Student: The target is the transcriptional regulator MraZ, and the site mixes an acidic loop and a helix bearing glutamate with nonpolar methionine, phenylalanine and alanine side chains. How does a binder cover the greasy parts while accommodating the charges beside them?

The target sequence is: MFLSTFEKQLDSKRRIVVPQEFRAAVSGPFDGIFCFPSIEADCLEAGGKALFDRYQAVIEEMPFGDPTRTALETSILGGMAKLTFDTAGRITLPDHLCDMFGLTDSVAVVGMGERFQIWSREAFQAHRAQQRDLAREGLAALRAQQRAAKFAGGAA

The starting minibinder, of 70 residues, is: SAREVALAIIERKLEKSEKIVAGPDISEQERNFVIMLVSRAKLLIRQNGIPEDQKEEFEKRMEEVEKKIQ

Computed backbone of the complex, before any changes:
Amino acid sequence: MFLSTFEKQLDSKRRIVVPQEFRAAVSGPFDGIFCFPSIEADCLEAGGKALFDRYQAVIEEMPFGDPTRTALETSILGGMAKLTFDTAGRITLPDHLCDMFGLTDSVAVVGMGERFQIWSREAFQAHRAQQRDLAREGLAALRAQQRAAKFAGGAA
Amino acid sequence: SAREVALAIIERKLEKSEKIVAGPDISEQERNFVIMLVSRAKLLIRQNGIPEDQKEEFEKRMEEVEKKIQ
Repeated sequence: MFLSTFEKQLDSKRRIVVPQEFRAAVSGPFDGIFCFPSIEADCLEAGGKALFDRYQAVIEEMPFGDPTRTALETSILGGMAKLTFDTAGRITLPDHLCDMFGLTDSVAVVGMGERFQIWSREAFQAHRAQQRDLAREGLAALRAQQRAAKFAGGAA
Repeated sequence: SAREVALAIIERKLEKSEKIVAGPDISEQERNFVIMLVSRAKLLIRQNGIPEDQKEEFEKRMEEVEKKIQ
């Protein structure tokens, strides 16, 4: 189970310390993580073998020849990297992934339950702010709907 | 603001893409990297409510980049 958000430093060799709680939650055939570019967010997706198995199972439920299946195979399985922990519990992020996602000095390591994500600090801060704005707008709309329902019910 | 940060991130991805395609002898690895950068910029444009005039500017720039890697 991957929970909480951690801010970690990316060193000059493009390494980050994976939180001990996340290292303890990873199980699989090697001492490390599976990692790939997220399809739906400007971040990396990461986890243990269970993450790989889950995405593989989703893909396997799709018909061969389905263009969506091919896109997922290429994007997830084809983009998958195995990143080994060193003796200090660090992973080395590939240069092209750091460049793709703007990972330069500080990263957010974000628990998502059965997986975690790696974000640039800036991109994650924007993402959270956007989610907060969406929640505020949605709450305002809900309150307006509830107020209108109470007024209509009271007037009747 | 989240939108201002998203605009900055989109801009940086497009600038990097434009720099790569302006260089000589674009490799297959560089072409694939640019394809991914443009795809990520499109994702951010869709997700962040970018104003229409800025969206049109970004789309024109992305079209020029995509033309150069065809």

Tutor: Binder helix 1 lies mainly along the target helix that includes Glu122 to Gln130, while binder helix 2 meets the target loop from Ser38 to Asp42 and the patch around Met100. All structures and outcomes here are computed, not measured. Each candidate is compared with the reference, the best design so far.

Student: What happens with binder arginine 12 to asparagine and asparagine 48 to glutamine?

Tutor: This candidate underperforms badly in silico. In the reference, Arg12 forms a salt bridge with target Glu122, and Asn48 grazes target Gln130. A short, neutral asparagine cannot keep that charge pair, but the candidate has no reliable placement, and neither replacement is tested alone.

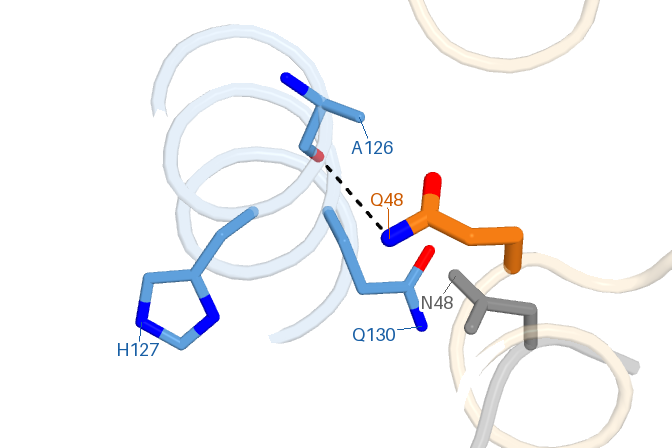
Asparagine 48 to glutamine near target Ala126, His127 and Gln130, with the old side chain gray, the new one orange and target residues blue. These views use one predicted model apiece and draw its polar contacts as dashes; the description keeps to bonds found in a majority of the models.

Student: And leucine 43 to valine with asparagine 48 to leucine, both on helix 2?

Tutor: The pair heavily underperforms the reference. Leu43 normally rests against target Glu40 and Ala41, and a shorter valine may not reach them. With no trustworthy pose, I cannot separate that from the loss of the polar amide at position 48.

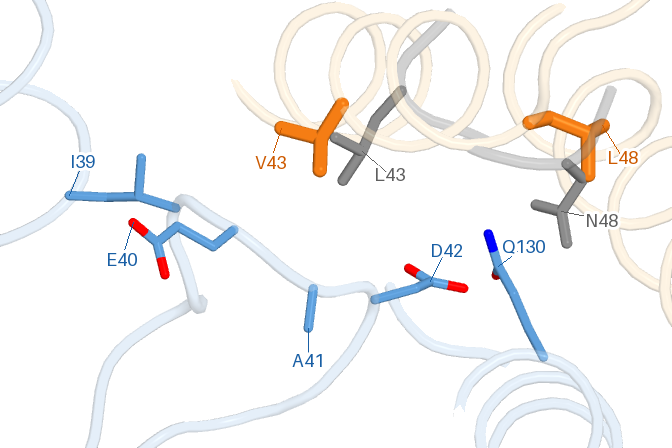
Leucine 43 to valine and asparagine 48 to leucine, with target Glu40, Ala41 and Gln130.

Student: What about methionine 36 to asparagine with arginine 40 to glutamine?

Tutor: In silico it underperforms by a wide margin, and its position on the target is uncertain. The original Met36 contacts target Pro37 and Met100. Arg40 lies against target Met100 and Phe101, pairs with Asp42, and hydrogen-bonds to the backbone of Ser38 and Ala41. Smaller polar side chains probably cover the nonpolar patch poorly.

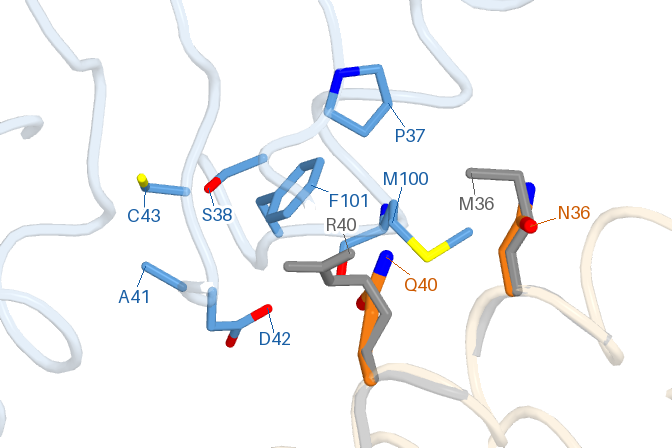
Methionine 36 to asparagine and arginine 40 to glutamine, overlaid on the reference pose near target Pro37, Asp42, Met100 and Phe101.

Student: How does leucine 37 to isoleucine with glutamine 47 to aspartate fare?

Tutor: It greatly underperforms, with no dependable complex predicted. In the reference, Leu37 touches target Met100, while Gln47 hydrogen-bonds to the backbone of target Glu40 and, through its own backbone, to Gln130. Aspartate would bring negative charge toward an acidic loop, although isoleucine's different branching could also matter.

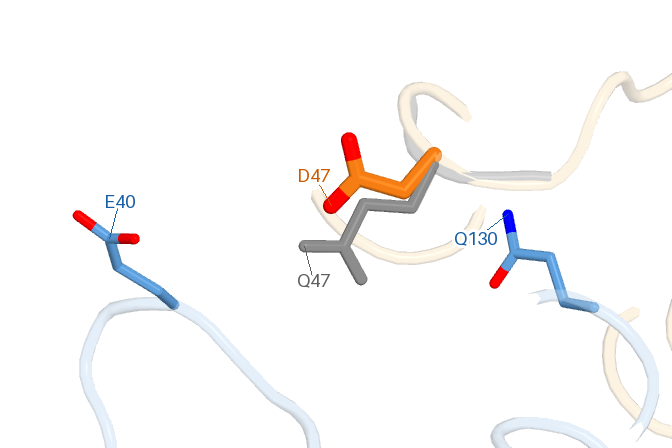
Glutamine 47 to aspartate, overlaid on the reference pose beside target Glu40 and Gln130.

Student: What does valine 5 to threonine do, on helix 1?

Tutor: It roughly matches the reference in silico, so valine stays. Either residue sits against target Glu122 and Ala126, suggesting that their similar shape matters more than the added hydroxyl.

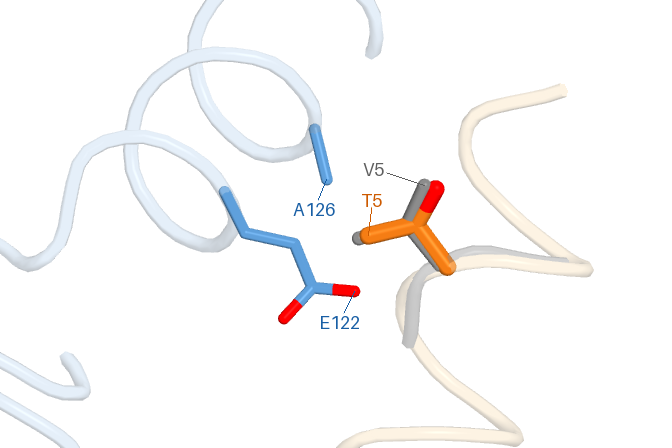
Valine 5 to threonine, with target Glu122 and Ala126.

Student: And alanine 2 to glycine with leucine 37 to valine?

Tutor: That candidate underperforms. Ala2 contacts target Ala126 and Gln130, whereas glycine, lacking the methyl group, only brushes Ala126. Val37 still reaches target Met100. Elsewhere, binder Phe33 leaves target His96, and binder Arg40 loses its hydrogen bond to Ala41 and merely touches Asp42 instead of pairing with it. Either replacement could cause these shifts.

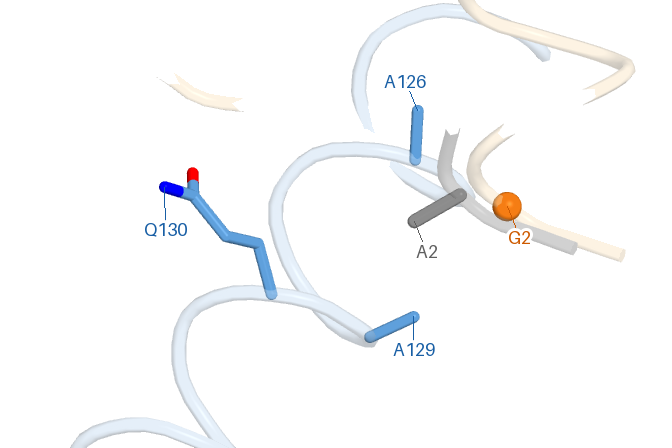
Alanine 2 to glycine, with target Ala126, Ala129 and Gln130.

Student: What about arginine 40 to leucine?

Tutor: It outperforms the starting design in silico and becomes the reference. Leucine keeps the contact with target Met100 and Phe101 while giving up the Asp42 salt bridge and the hydrogen bonds to the loop. I infer that this position mainly needs nonpolar coverage, and that arginine's polar bonds may not repay the cost of partly burying its charge.

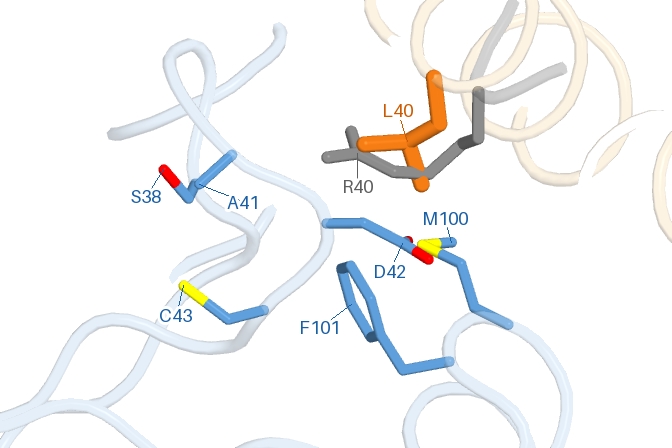
Arginine 40 to leucine, with target Ser38, Ala41, Asp42, Met100 and Phe101.

Student: With Leu40 in place, how does alanine 2 to valine do?

Tutor: It underperforms sharply. Alanine touches target Ala126, and valine reaches Ala129 as well, so the contacts do not explain the drop. Valine's weaker preference for helices is one possibility.

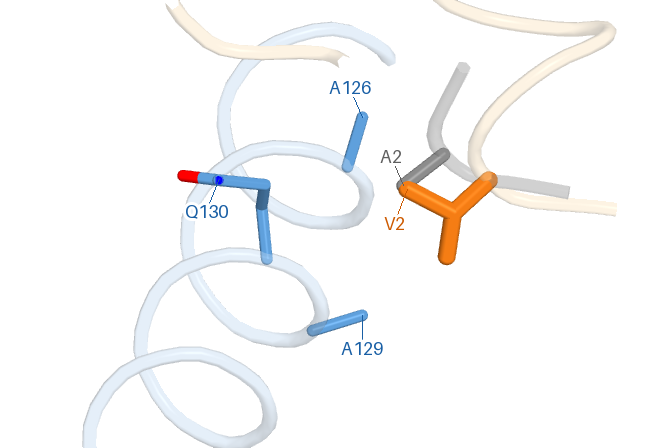
Alanine 2 to valine, with target Ala126, Ala129 and Gln130.

Student: And alanine 8 to arginine with methionine 36 to glutamine?

Tutor: Together they outperform the reference, and both carry forward. Ala8, on helix 1, has no consistent contact, but arginine is long enough to form a salt bridge with target Glu122. Gln36 keeps methionine's contact with target Met100 while losing those with Pro37 and Ser75. The new charge pair is a plausible source of the gain, though its share is not isolated.

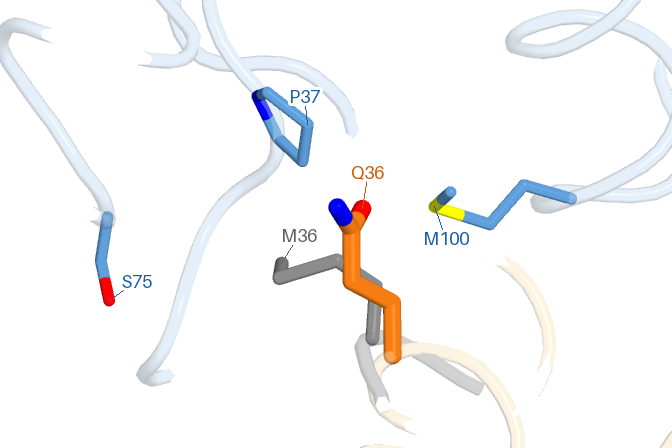
Methionine 36 to glutamine, with target Pro37, Ser75 and Met100.

Student: What follows from arginine 8 to tyrosine?

Tutor: The candidate underperforms severely in silico and cannot be placed with confidence. Tyrosine cannot reproduce the salt bridge to target Glu122. Since the earlier alanine also lacks a charge yet allows a defined complex, the bulky ring may be part of the trouble.

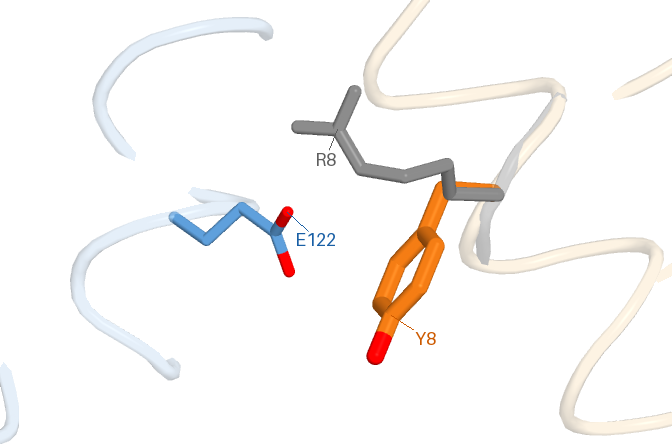
Arginine 8 to tyrosine, overlaid on the reference pose near target Glu122.

Student: How about glutamine 36 to histidine?

Tutor: The two perform about equally, and glutamine remains. Histidine keeps the contact with target Met100, adds Pro37 and hydrogen-bonds to the Ser38 backbone. Meanwhile binder Gln47 loses its bond to the target Glu40 backbone, so gains and losses may cancel.

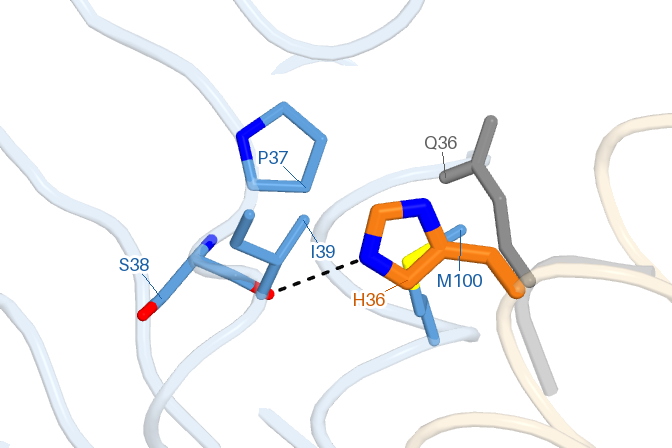
Glutamine 36 to histidine, with target Pro37, Ser38 and Met100.

Student: And leucine 43 to aspartate?

Tutor: In silico, that underperforms by far, leaving no credible pose. Leucine lies against target Glu40 and Ala41. Aspartate would offer less nonpolar surface and put a carboxylate beside the acidic loop, where repulsion is likely.

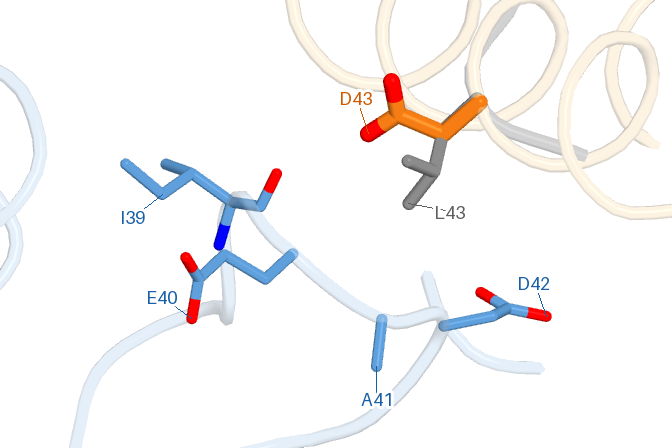
Leucine 43 to aspartate, overlaid on the reference pose near target Glu40, Ala41 and Asp42.

Student: What does isoleucine 9 to methionine give?

Tutor: A candidate that strongly underperforms. Ile9, on helix 1, sits against target Ala123, and with methionine the binder's placement becomes uncertain. Both are nonpolar, so perhaps the compact branched shape fits where a longer, flexible chain does not.

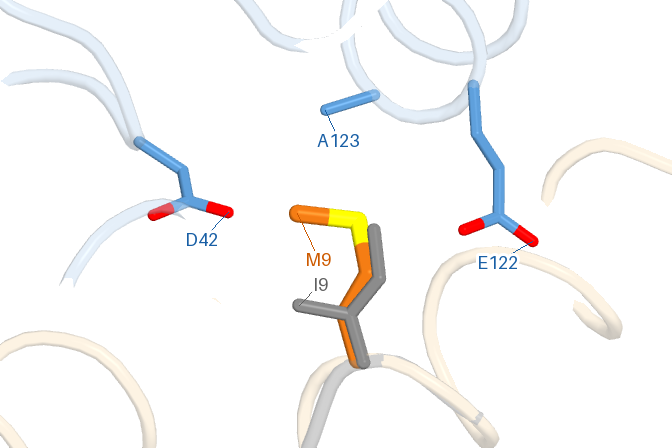
Isoleucine 9 to methionine, overlaid on the reference pose near target Asp42, Glu122 and Ala123.

Student: What about lysine 13 to phenylalanine?

Tutor: It underperforms drastically, without a reliable complex to inspect. Lys13 reaches from helix 1 to pair with target Asp42 and hydrogen-bond to the Met100 backbone. A phenyl ring can do neither, which probably explains the loss.

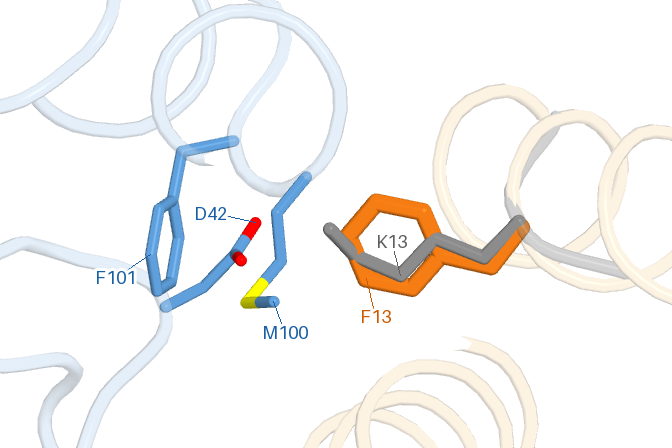
Lysine 13 to phenylalanine, overlaid on the reference pose near target Asp42, Met100 and Phe101.

Student: And serine 39 to tyrosine with asparagine 48 to tyrosine?

Tutor: This pair outperforms in silico and gives the new reference. Ser39 has no lasting contact, whereas Tyr39 lies against target Ile39 and hydrogen-bonds to its backbone. Asn48 only skims target Gln130, whereas Tyr48 rests on Ala126 and Gln130 and hydrogen-bonds to the backbone of Ala126 and His127. Tyrosine seems to suit these spots by combining a broad ring with a hydroxyl, though neither replacement can claim the gain alone.

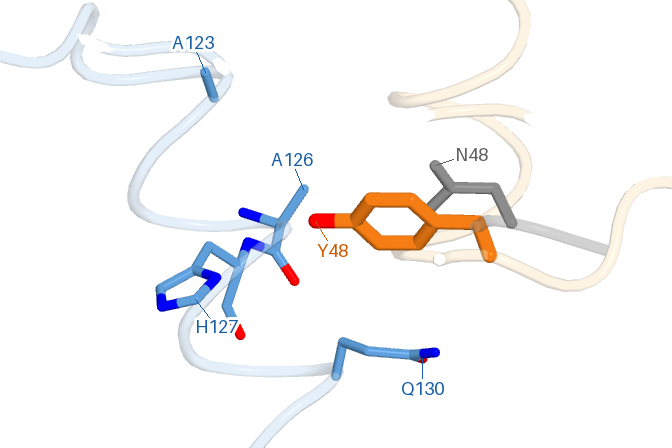
Asparagine 48 to tyrosine, with target Ala126, His127 and Gln130.

Student: How does leucine 37 to valine with leucine 43 to phenylalanine compare?

Tutor: It underperforms by a large margin, and no convincing pose emerges. Valine may cover target Met100 less well than Leu37 does, and phenylalanine may crowd target Glu40 and Ala41, where Leu43 fits. Their separate effects are unknown.

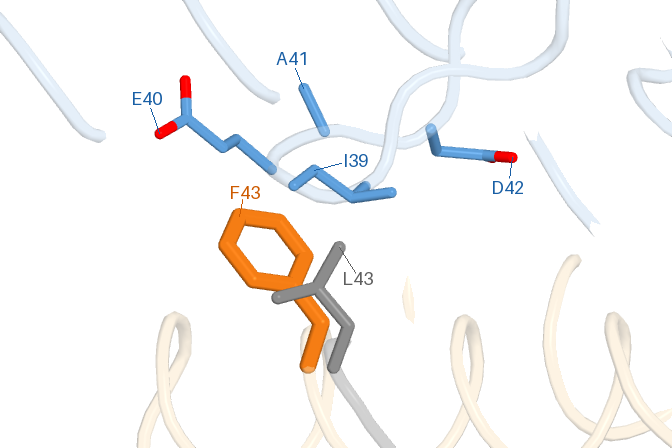
Leucine 43 to phenylalanine, overlaid on the reference pose near target Glu40, Ala41 and Asp42.

Student: What about glutamine 29 to glutamate?

Tutor: Performance in silico is essentially unchanged, and glutamine stays. Neither residue at this helix 2 position makes steady contact with the target, which may be why the negative charge is tolerated.

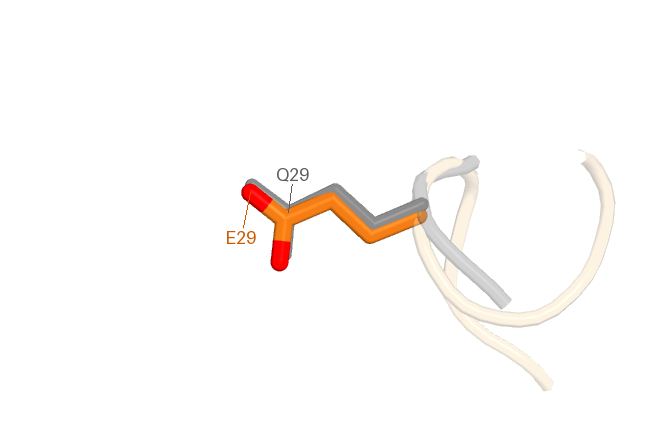
Glutamine 29 to glutamate, with no target residue near enough to be drawn.

Student: And valine 5 to threonine on the current reference?

Tutor: It again comes out about level and is not kept. Threonine preserves valine's contacts with target Glu122 and Ala126, despite the changes elsewhere.

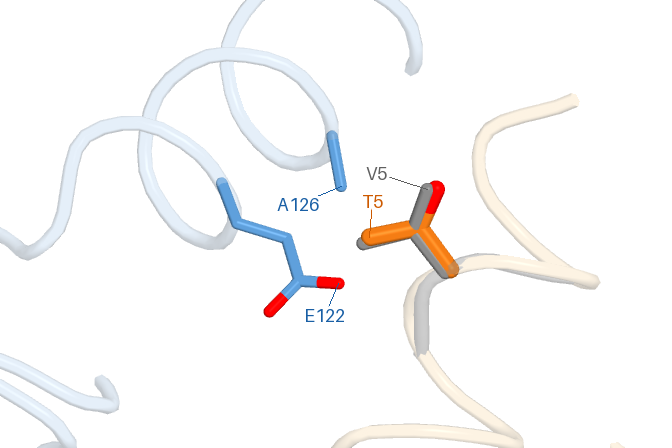
Valine 5 to threonine, shown with target Glu122 and Ala126.

Student: Which design is best overall?

Tutor: The one combining alanine 8 to arginine, methionine 36 to glutamine, serine 39 to tyrosine, arginine 40 to leucine and asparagine 48 to tyrosine. It far outperforms the starting design in silico, and its interface is confidently predicted.

Its sequence is: SAREVALRIIERKLEKSEKIVAGPDISEQERNFVIQLVYLAKLLIRQYGIPEDQKEEFEKRMEEVEKKIQ

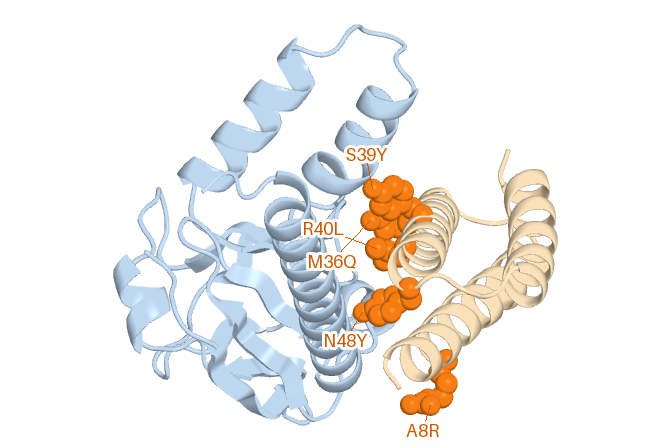
The final complex, with the target pale blue, the binder pale orange and side chains that differ from the start as orange spheres.

Student: So what does this target want from a binder?

Tutor: On helix 1, the predictions favor long, positive side chains facing the acids: Arg8 and Arg12 for target Glu122, and Lys13 for target Asp42. Beside them they favor compact residues against the target helix, with alanine at 2, valine or threonine at 5, and isoleucine at 9.

On helix 2, they favor nonpolar cover around target Met100 from Phe33, Leu37 and Leu40, with the clearest evidence for Leu40. Position 36 accepts glutamine or histidine. Leu43, Leu44 and Gln47 line the acidic loop, and tyrosines at 39 and 48, tested together, add ring contacts and hydrogen bonds to the target backbone.

The predictions argue against aspartate facing that loop, aromatic rings in place of Arg8 or Lys13, and assuming that nonpolar residues are interchangeable, since even modest changes of shape at positions 2 and 9 are costly in silico.